Mutating a minibinder against a tetratricopeptide repeat protein

The starting design is a 68-residue minibinder that lays its second and third helices against a tetratricopeptide repeat protein from Paenibacillaceae. All structures and effects on binding here are computed predictions, presumably reasonable guesses but not measurements.

Target, possibly one domain of the protein: MGKEAIPYYERALQLGLSGNDLERCLLGLGSTYRYWGQYEKAIATLRRGVQEFPDNRALRVFLAMALYNGQQYKESVELLITNLMESTTDEKLLYFKRGILAYTEDLDETAE

Starting design: MSAVEQAEQFLEALQSDDPEVRMEAMEGLSEFAKEEAEAAGEMSEEELAELAEVYARMLPPIEELFQQ

Here is the predicted structure of the unmutated complex.
């Protein structure tokens, strides 16, 4: 990932993109920001991607990775678990879905 | 030559099999991008939308160039 591409991602966004071009640009820019340590920009870019393209579950995974790098660990884990539970067809995960999601809302809440 | 036509020429050059052509295109693109950004207020909304689409198509070859 070359950081020299960042100005061109940013210019494309400034000019106005829609549809697939916007989706790809937000992913590419967000991933490049993350690779080069600009975690706050990565999170903002990927969060916009998730908001505008909610059916693209890969964007949620990339956002979760950027959240991890930005030390927002709770939100990262919550996003990944929620994403898994909303997309899974695994019978054991589905059997426990209600409980998993309930615990995910209060990840810090334990008997300890 | 319009900004869109110039951008399309850079896009074509960025996809050349010749690495010297690709690097020369990047150098020209850097200057072009500064100039078109300064002149964007003189472009129509249709021209800006067309330019945006050309920039979107440039991103993959730009990415590939900086991986080499």
């Amino acid at each position: 990932m070359g950081k020299e591409a960042i100005p061109y991602y940013e210019r494309a966004l400034q000019l106005g993109l829609s549809g697939n071009d916007l989706e790809r640009c937000l992913l590419g820019l967000g991933s490049t920001y993350r690779y080069w340590g600009q975690y706050e920009k990565a999170i903002a870019t990927l969060r916009r991607g998730v908001q505008e393209f909610p059916d693209n579950r890969a964007l949620r995974v990339f956002l979760a990775m950027a959240l991890y790098n930005g030390q927002q660990y709770k939100e990262s884990v919550e996003l990944l678990i929620t994403n898994l539970m909303e997309s899974t067809t695994d019978e054991k995960l589905l059997y426990f879905k209600r409980g998993i999601l309930a615990y995910t809302e209060d990840l810090d809440e334990t008997a300890e | 030559m319009s900004a869109v036509e110039q951008a399309e020429q850079f896009l074509e050059a960025l996809q050349s099999d010749d690495p010297e052509v690709r690097m020369e295109a990047m150098e020209g693109l850097s200057e072009f991008a500064k100039e078109e950004a300064e002149a964007a207020g003189e472009m129509s909304e249709e021209e800006l939308a067309e330019l945006a689409e050309v920039y979107a198509r440039m991103l993959p070859p730009i990415e590939e160039l900086f991986q080499q």

From binder helix 2, Met26 and Leu29 rest on target Tyr8, and Glu36 forms a salt bridge with target Arg11. On helix 3, Leu51, Ala52 and Tyr55 gather around target Leu15, while Leu59 meets target Tyr8, Tyr9 and Cys25. Farther along, Ile62 touches target Ala5 and Tyr8, Glu63 hydrogen-bonds to target Tyr9, and Phe66 lies against target Glu4. Every mutation is in the binder, and each variant is compared with its parent, the best design so far.

Q: What happens on changing glutamate 36 to valine in helix 2?

A: The predicted effect is neutral, and the parent stays. Valine gives up the salt bridge but still touches target Arg11, while binder Met26 moves from target Tyr8 to Glu4 and Ala5. The charge pair appears dispensable in this setting.

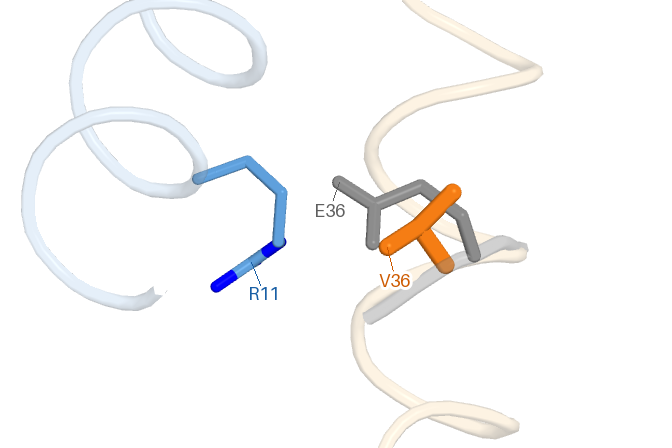
Glutamate 36 to valine by target Arg11, with the old binder overlaid on the new pose, the old side chain gray, the new one orange and target residues blue. Throughout, dashed lines are the polar contacts of just the one model drawn; the text goes by what most predictions agree on, which may be fewer bonds.

Q: How does isoleucine 62 to methionine, in helix 3, fare?

A: Its predicted effect is strongly negative. The binder shifts, and residue 62 leaves target Ala5 and Tyr8 for Glu23, Arg24 and Leu27. Binder Glu63 also loses its hydrogen bond to target Tyr9. Branched isoleucine may seat the helix better than flexible methionine.

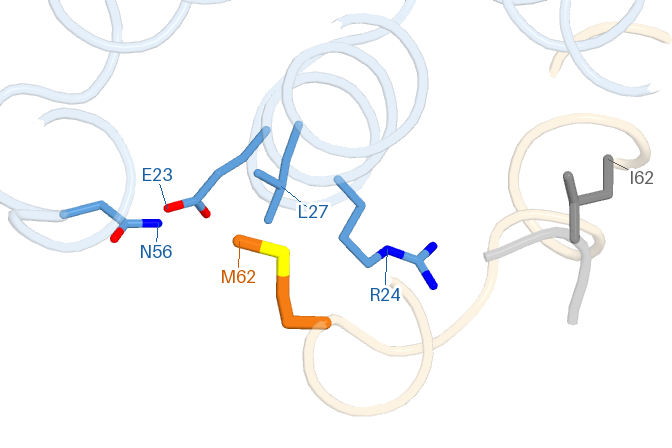
Isoleucine 62 to methionine, overlaid in the new pose, with target Glu23, Arg24 and Leu27.

Q: What about alanine 33 to tryptophan in helix 2?

A: The prediction is strongly negative. Alanine only grazes target Tyr8, and with tryptophan the binder cannot be placed reliably. There is probably too little room for a double ring.

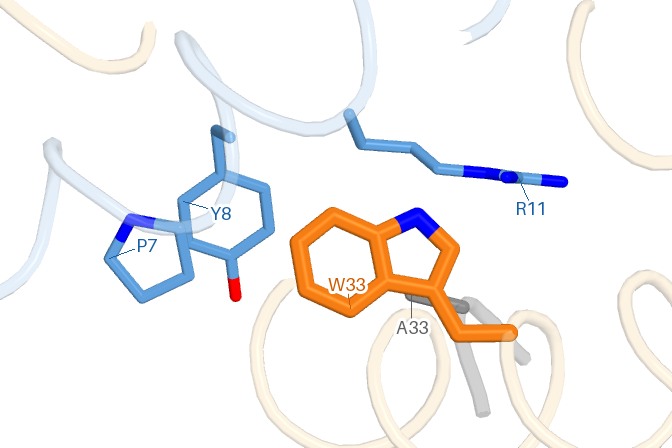
Alanine 33 to tryptophan near target Pro7, Tyr8 and Arg11.

Q: What does leucine 59 to tryptophan do in helix 3?

A: It has a negative predicted effect. Tryptophan keeps leucine's contacts with target Tyr8, Tyr9 and Cys25, adding Arg24 and a backbone hydrogen bond to Tyr8. However, binder Ala56 loses target Asp21, and binder Ile62 loses target Ala5, suggesting that the ring displaces its neighbours.

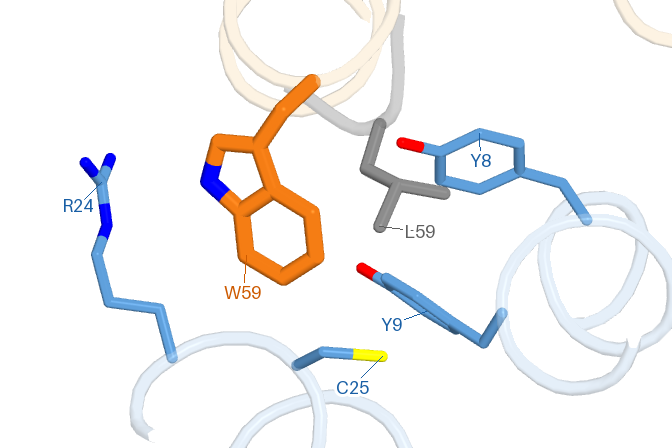
Leucine 59 to tryptophan among target Tyr8, Tyr9, Arg24 and Cys25.

Q: What if helix 2 takes both glutamate 36 to alanine and alanine 37 to leucine?

A: The predicted effect is strongly negative, with no dependable binding arrangement. The pair removes the salt bridge to target Arg11 and enlarges a residue that brushed that same arginine. Since valine was tolerated at 36, crowding by Leu37 is plausible, but neither mutation is tested alone.

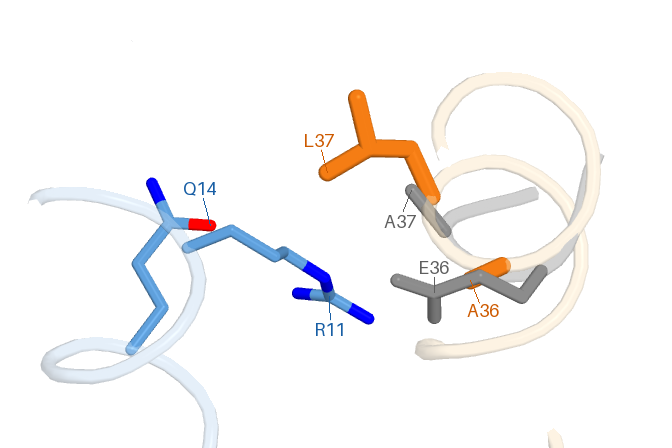
Glutamate 36 to alanine and alanine 37 to leucine, laid onto the parent's pose by target Arg11 and Gln14.

Q: How do leucine 29 to glutamate and phenylalanine 66 to histidine fare together?

A: They come out strongly negative in the prediction. Leu29 lay against target Tyr8 and Phe66 against target Glu4, whereas the variant's placement is uncertain. Making both hydrophobic side chains more polar may weaken the packing of both helices, though their shares cannot be separated.

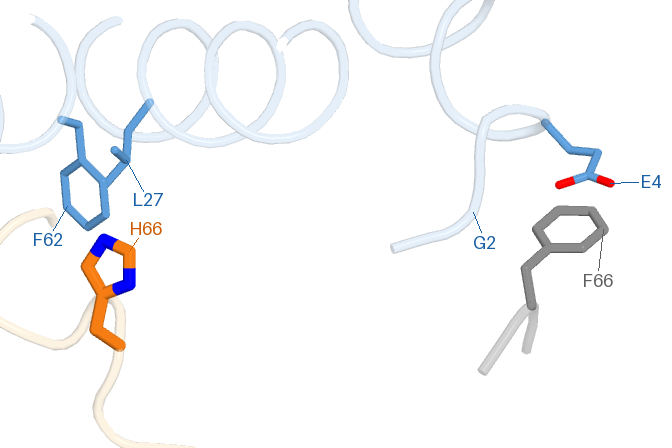
Phenylalanine 66 to histidine, laid onto the parent's pose by target Gly2, Glu4, Leu27 and Phe62.

Q: And leucine 29 to glutamate with tyrosine 55 to glycine?

A: The predicted effect is again strongly negative, and no trustworthy pose emerges. Glycine removes the ring that covered target Arg11, Ala12 and Leu15, and may loosen helix 3. Glutamate puts a charge where leucine met target Tyr8. Either could be responsible.

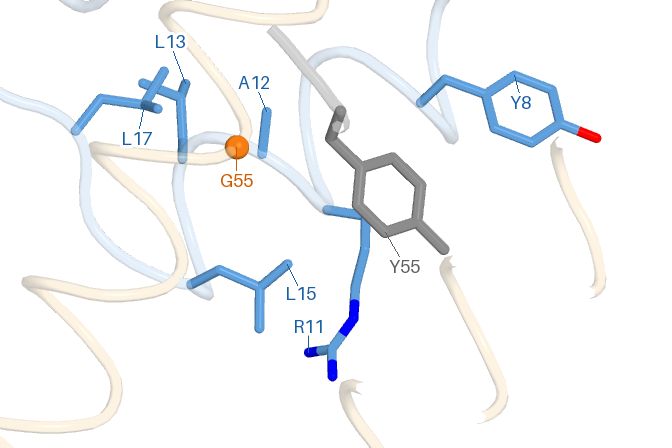
Tyrosine 55 to glycine, laid onto the parent's pose by target Tyr8, Arg11, Ala12 and Leu15.

Q: What follows from glutamine 9 to alanine with serine 30 to glycine?

A: The predicted effect is positive, and this variant becomes the parent. Binder position 9, in helix 1, has no lasting target contact before or after. In helix 2, Ser30 skimmed target Tyr8, while Gly30 skims target Glu4 and Pro7. Binder Ala33 and Lys34 now reach target Pro7, and Met26 trades target Tyr8 for Ala5, although binder Ala56 and Ile62 lose target Asp21 and Ala5 respectively. Removing the serine side chain may let helix 2 settle closer, but the gain belongs to the pair.

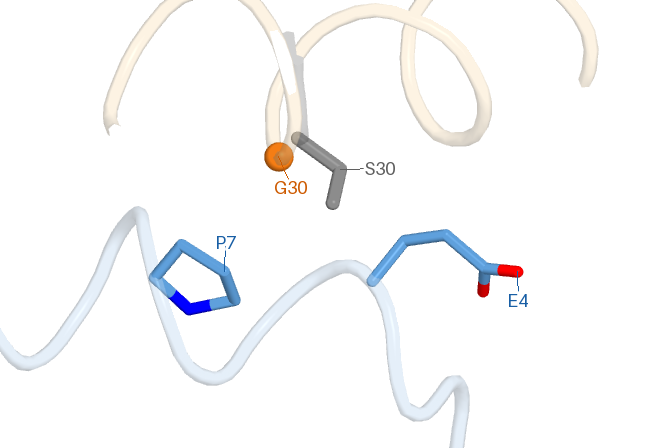
Serine 30 to glycine, overlaid in the new pose, with target Glu4 and Pro7.

Q: What comes of leucine 29 to tyrosine with phenylalanine 66 to histidine?

A: A strongly negative effect is predicted. In this parent, Leu29 touches target Tyr8, and Phe66 nestles against target Met1, Gly2 and Ala5. The variant has no reliable placement, perhaps from extra bulk at 29, lost hydrophobic surface at 66, or both.

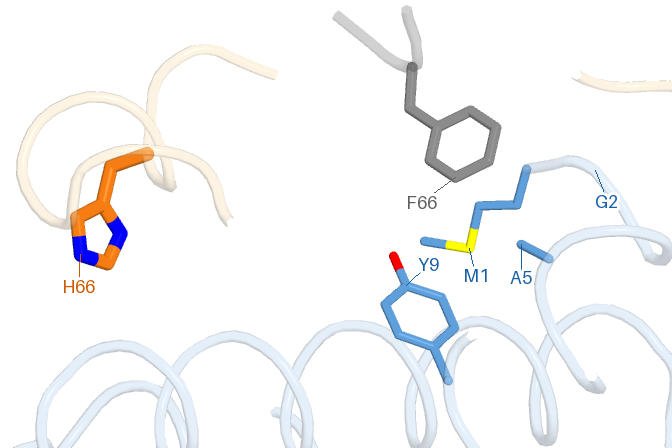
Phenylalanine 66 to histidine, laid onto the parent's pose by target Met1, Gly2, Ala5 and Tyr9.

Q: How about methionine 58 to tyrosine in helix 3?

A: The predicted effect is strongly negative. The parent's Met58 leans on target Tyr8, and tyrosine leaves the pose unresolved. A flexible chain can probably fit around that target ring where a second rigid ring cannot.

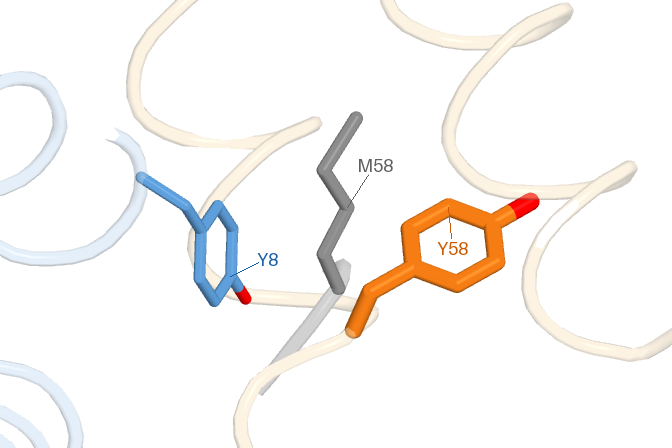
Methionine 58 to tyrosine beside target Tyr8.

Q: What do leucine 59 to phenylalanine and phenylalanine 66 to tryptophan do together?

A: Their predicted effect is negative. Phe59 adds target Leu17 and Arg24 to leucine's contacts but loses the backbone hydrogen bond to target Tyr8. Trp66 keeps target Met1 while exchanging Gly2 and Ala5 for Leu27 and Ser31. Binder Ala33 comes off target Pro7, so the larger rings may disturb how helix 2 sits.

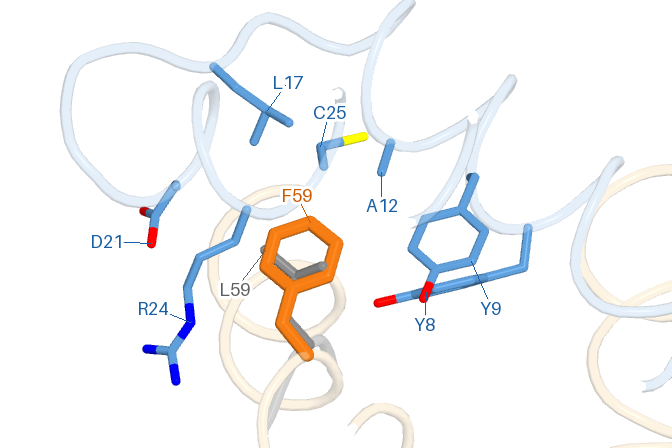
Leucine 59 to phenylalanine among target Tyr8, Tyr9, Leu17, Asp21, Arg24 and Cys25.

Q: What is the effect of alanine 52 to lysine in helix 3?

A: It is predicted to be positive, and the mutation is carried into the new parent. Alanine reached only target Leu15, while lysine extends to the adjoining loop at Gly16 and Leu17. No salt bridge appears, so its long hydrocarbon stem probably supplies the benefit. Binder Glu27, Ala56 and Pro60 also gain contact with target Glu4, Asp21 and Arg24 respectively.

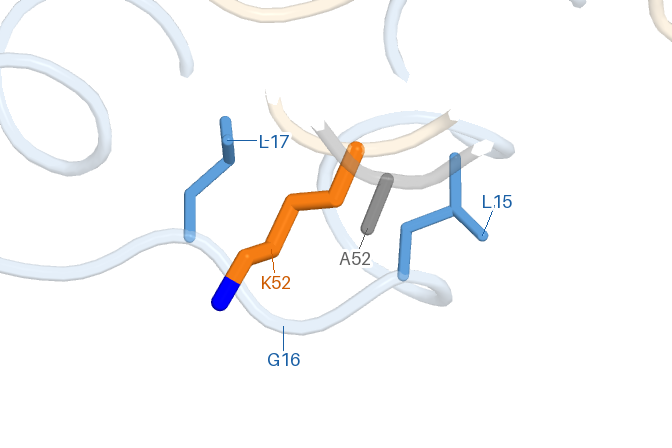
Alanine 52 to lysine by target Leu15, Gly16 and Leu17.

Q: How does lysine 34 to tyrosine, in helix 2, turn out?

A: The predicted effect is negative. Both side chains touch target Pro7, and the only contact lost is a distant one, between binder Ala56 and target Asp21. The contacts do not clearly explain the result.

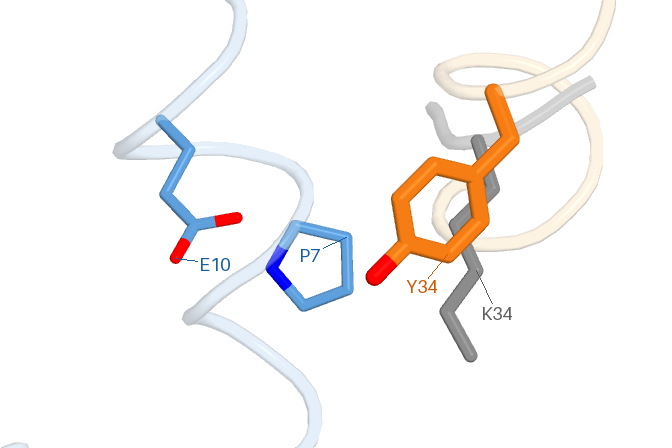
Lysine 34 to tyrosine near target Pro7 and Glu10.

Q: What about tyrosine 55 to lysine with leucine 59 to phenylalanine?

A: The prediction is strongly negative, with no credible docking arrangement. In the parent, both residues make backbone hydrogen bonds to target Tyr8, and Tyr55 spreads across target Tyr8, Arg11, Ala12 and Leu15. Lysine lacks that broad ring and brings positive charge near Arg11, but the bulkier Phe59 may also contribute.

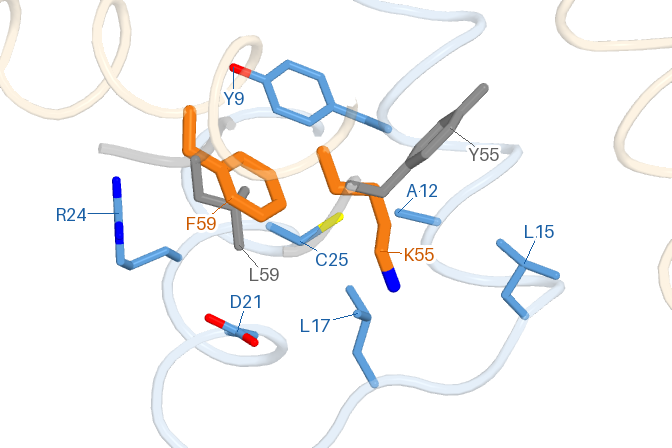
Tyrosine 55 to lysine and leucine 59 to phenylalanine near target Tyr9, Ala12, Leu15 and Cys25.

Q: What happens with leucine 59 to tyrosine?

A: Here the predicted effect is strongly negative. Tyrosine gains a hydrogen bond to the backbone of target Arg24 and keeps the backbone bond to Tyr8, but loses leucine's packing against Tyr8 and Asp21. Binder Glu27, Ala56 and Pro60 lose their contacts too. The new bond apparently cannot repay a poorer fit.

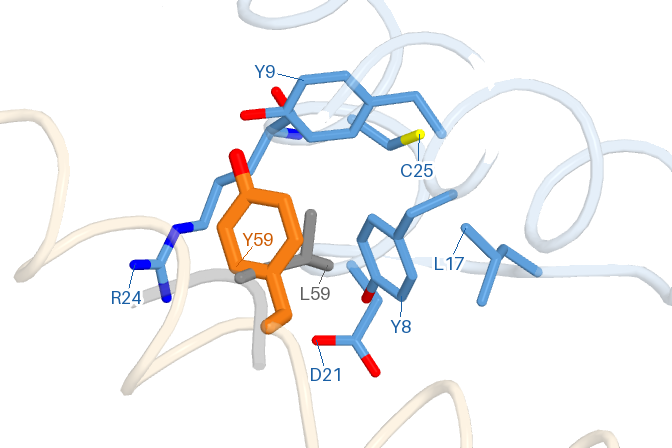
Leucine 59 to tyrosine among target Tyr8, Tyr9, Asp21, Arg24 and Cys25.

Q: What does leucine 51 to isoleucine do in helix 3?

A: Its predicted effect is strongly negative. Leucine sits firmly against target Leu15, which isoleucine scarcely reaches, and binder Ala56 loses target Asp21. The two side chains are isomers, so the position of the branch seems to matter more than hydrophobicity.

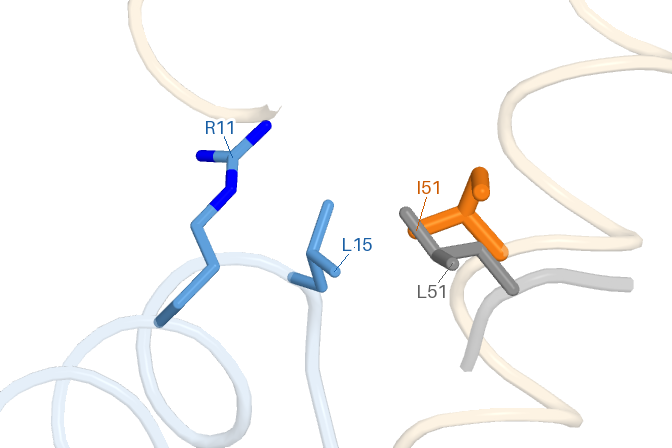
Leucine 51 to isoleucine by target Arg11 and Leu15.

Q: How do glutamate 27 to tyrosine and proline 60 to aspartate fare together?

A: The predicted effect is about neutral, so neither is kept. Tyr27 touches target Glu4 as glutamate did, and Asp60 turns proline's contact with target Arg24 into a salt bridge. Meanwhile binder Ala56 loses target Asp21, and binder Leu59 loses target Tyr9. Gains and losses may cancel.

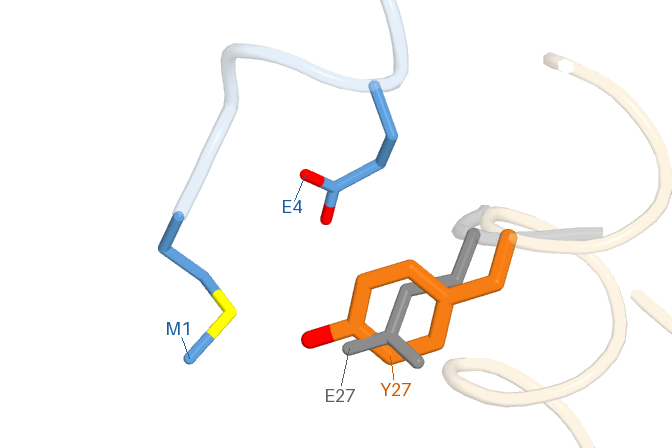
Glutamate 27 to tyrosine near target Met1 and Glu4.

Q: What does leucine 59 to phenylalanine do alone?

A: The effect is predicted to be strongly negative. Phenylalanine keeps most of leucine's contacts, trading target Arg24 for Leu17, which hardly explains so large a drop. Still, every aromatic residue tried here fares worse, suggesting that the site suits leucine's smaller, branched shape.

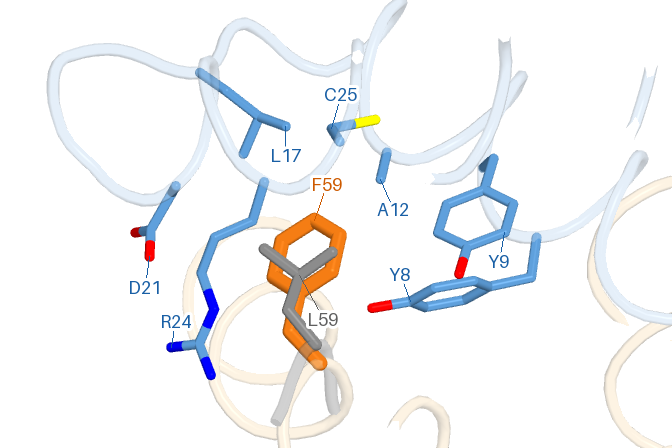
Leucine 59 to phenylalanine with target Tyr8, Tyr9, Leu17, Asp21, Arg24 and Cys25.

The best design carries glutamine 9 to alanine, serine 30 to glycine and alanine 52 to lysine. Its predicted improvement over the start is large, and its interface is modelled with confidence.

Final design: MSAVEQAEAFLEALQSDDPEVRMEAMEGLGEFAKEEAEAAGEMSEEELAELKEVYARMLPPIEELFQQ

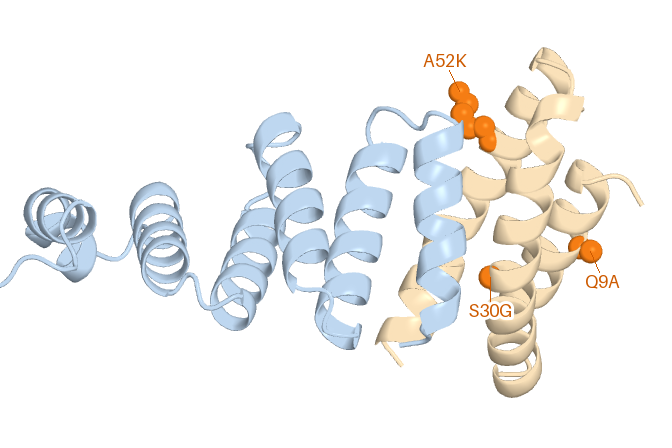
The whole final complex, with the target pale blue, the binder pale orange and side chains that differ from the start as orange spheres.

Against this target, the predictions favor a closely fitted hydrophobic face around target Tyr8 and Leu15. On binder helix 3, that means leucine at 51 and 59, flexible methionine at 58 and branched isoleucine at 62, with a long lysine at 52 reaching the target's loop. Binder Leu29, Tyr55 and Phe66 also seem worth keeping, though they were changed only in pairs.

On helix 2, the predictions favor small residues near target Pro7: alanine at 33 and, with Ala9 alongside it in the design, glycine at 30. Salt bridges to target Arg11 and Arg24 appear to count for less than shape. The changes to avoid are aromatic rings at binder positions 33, 34, 58 and 59, polar replacements across the hydrophobic face, and even the conservative-looking swaps to isoleucine at 51 or methionine at 62.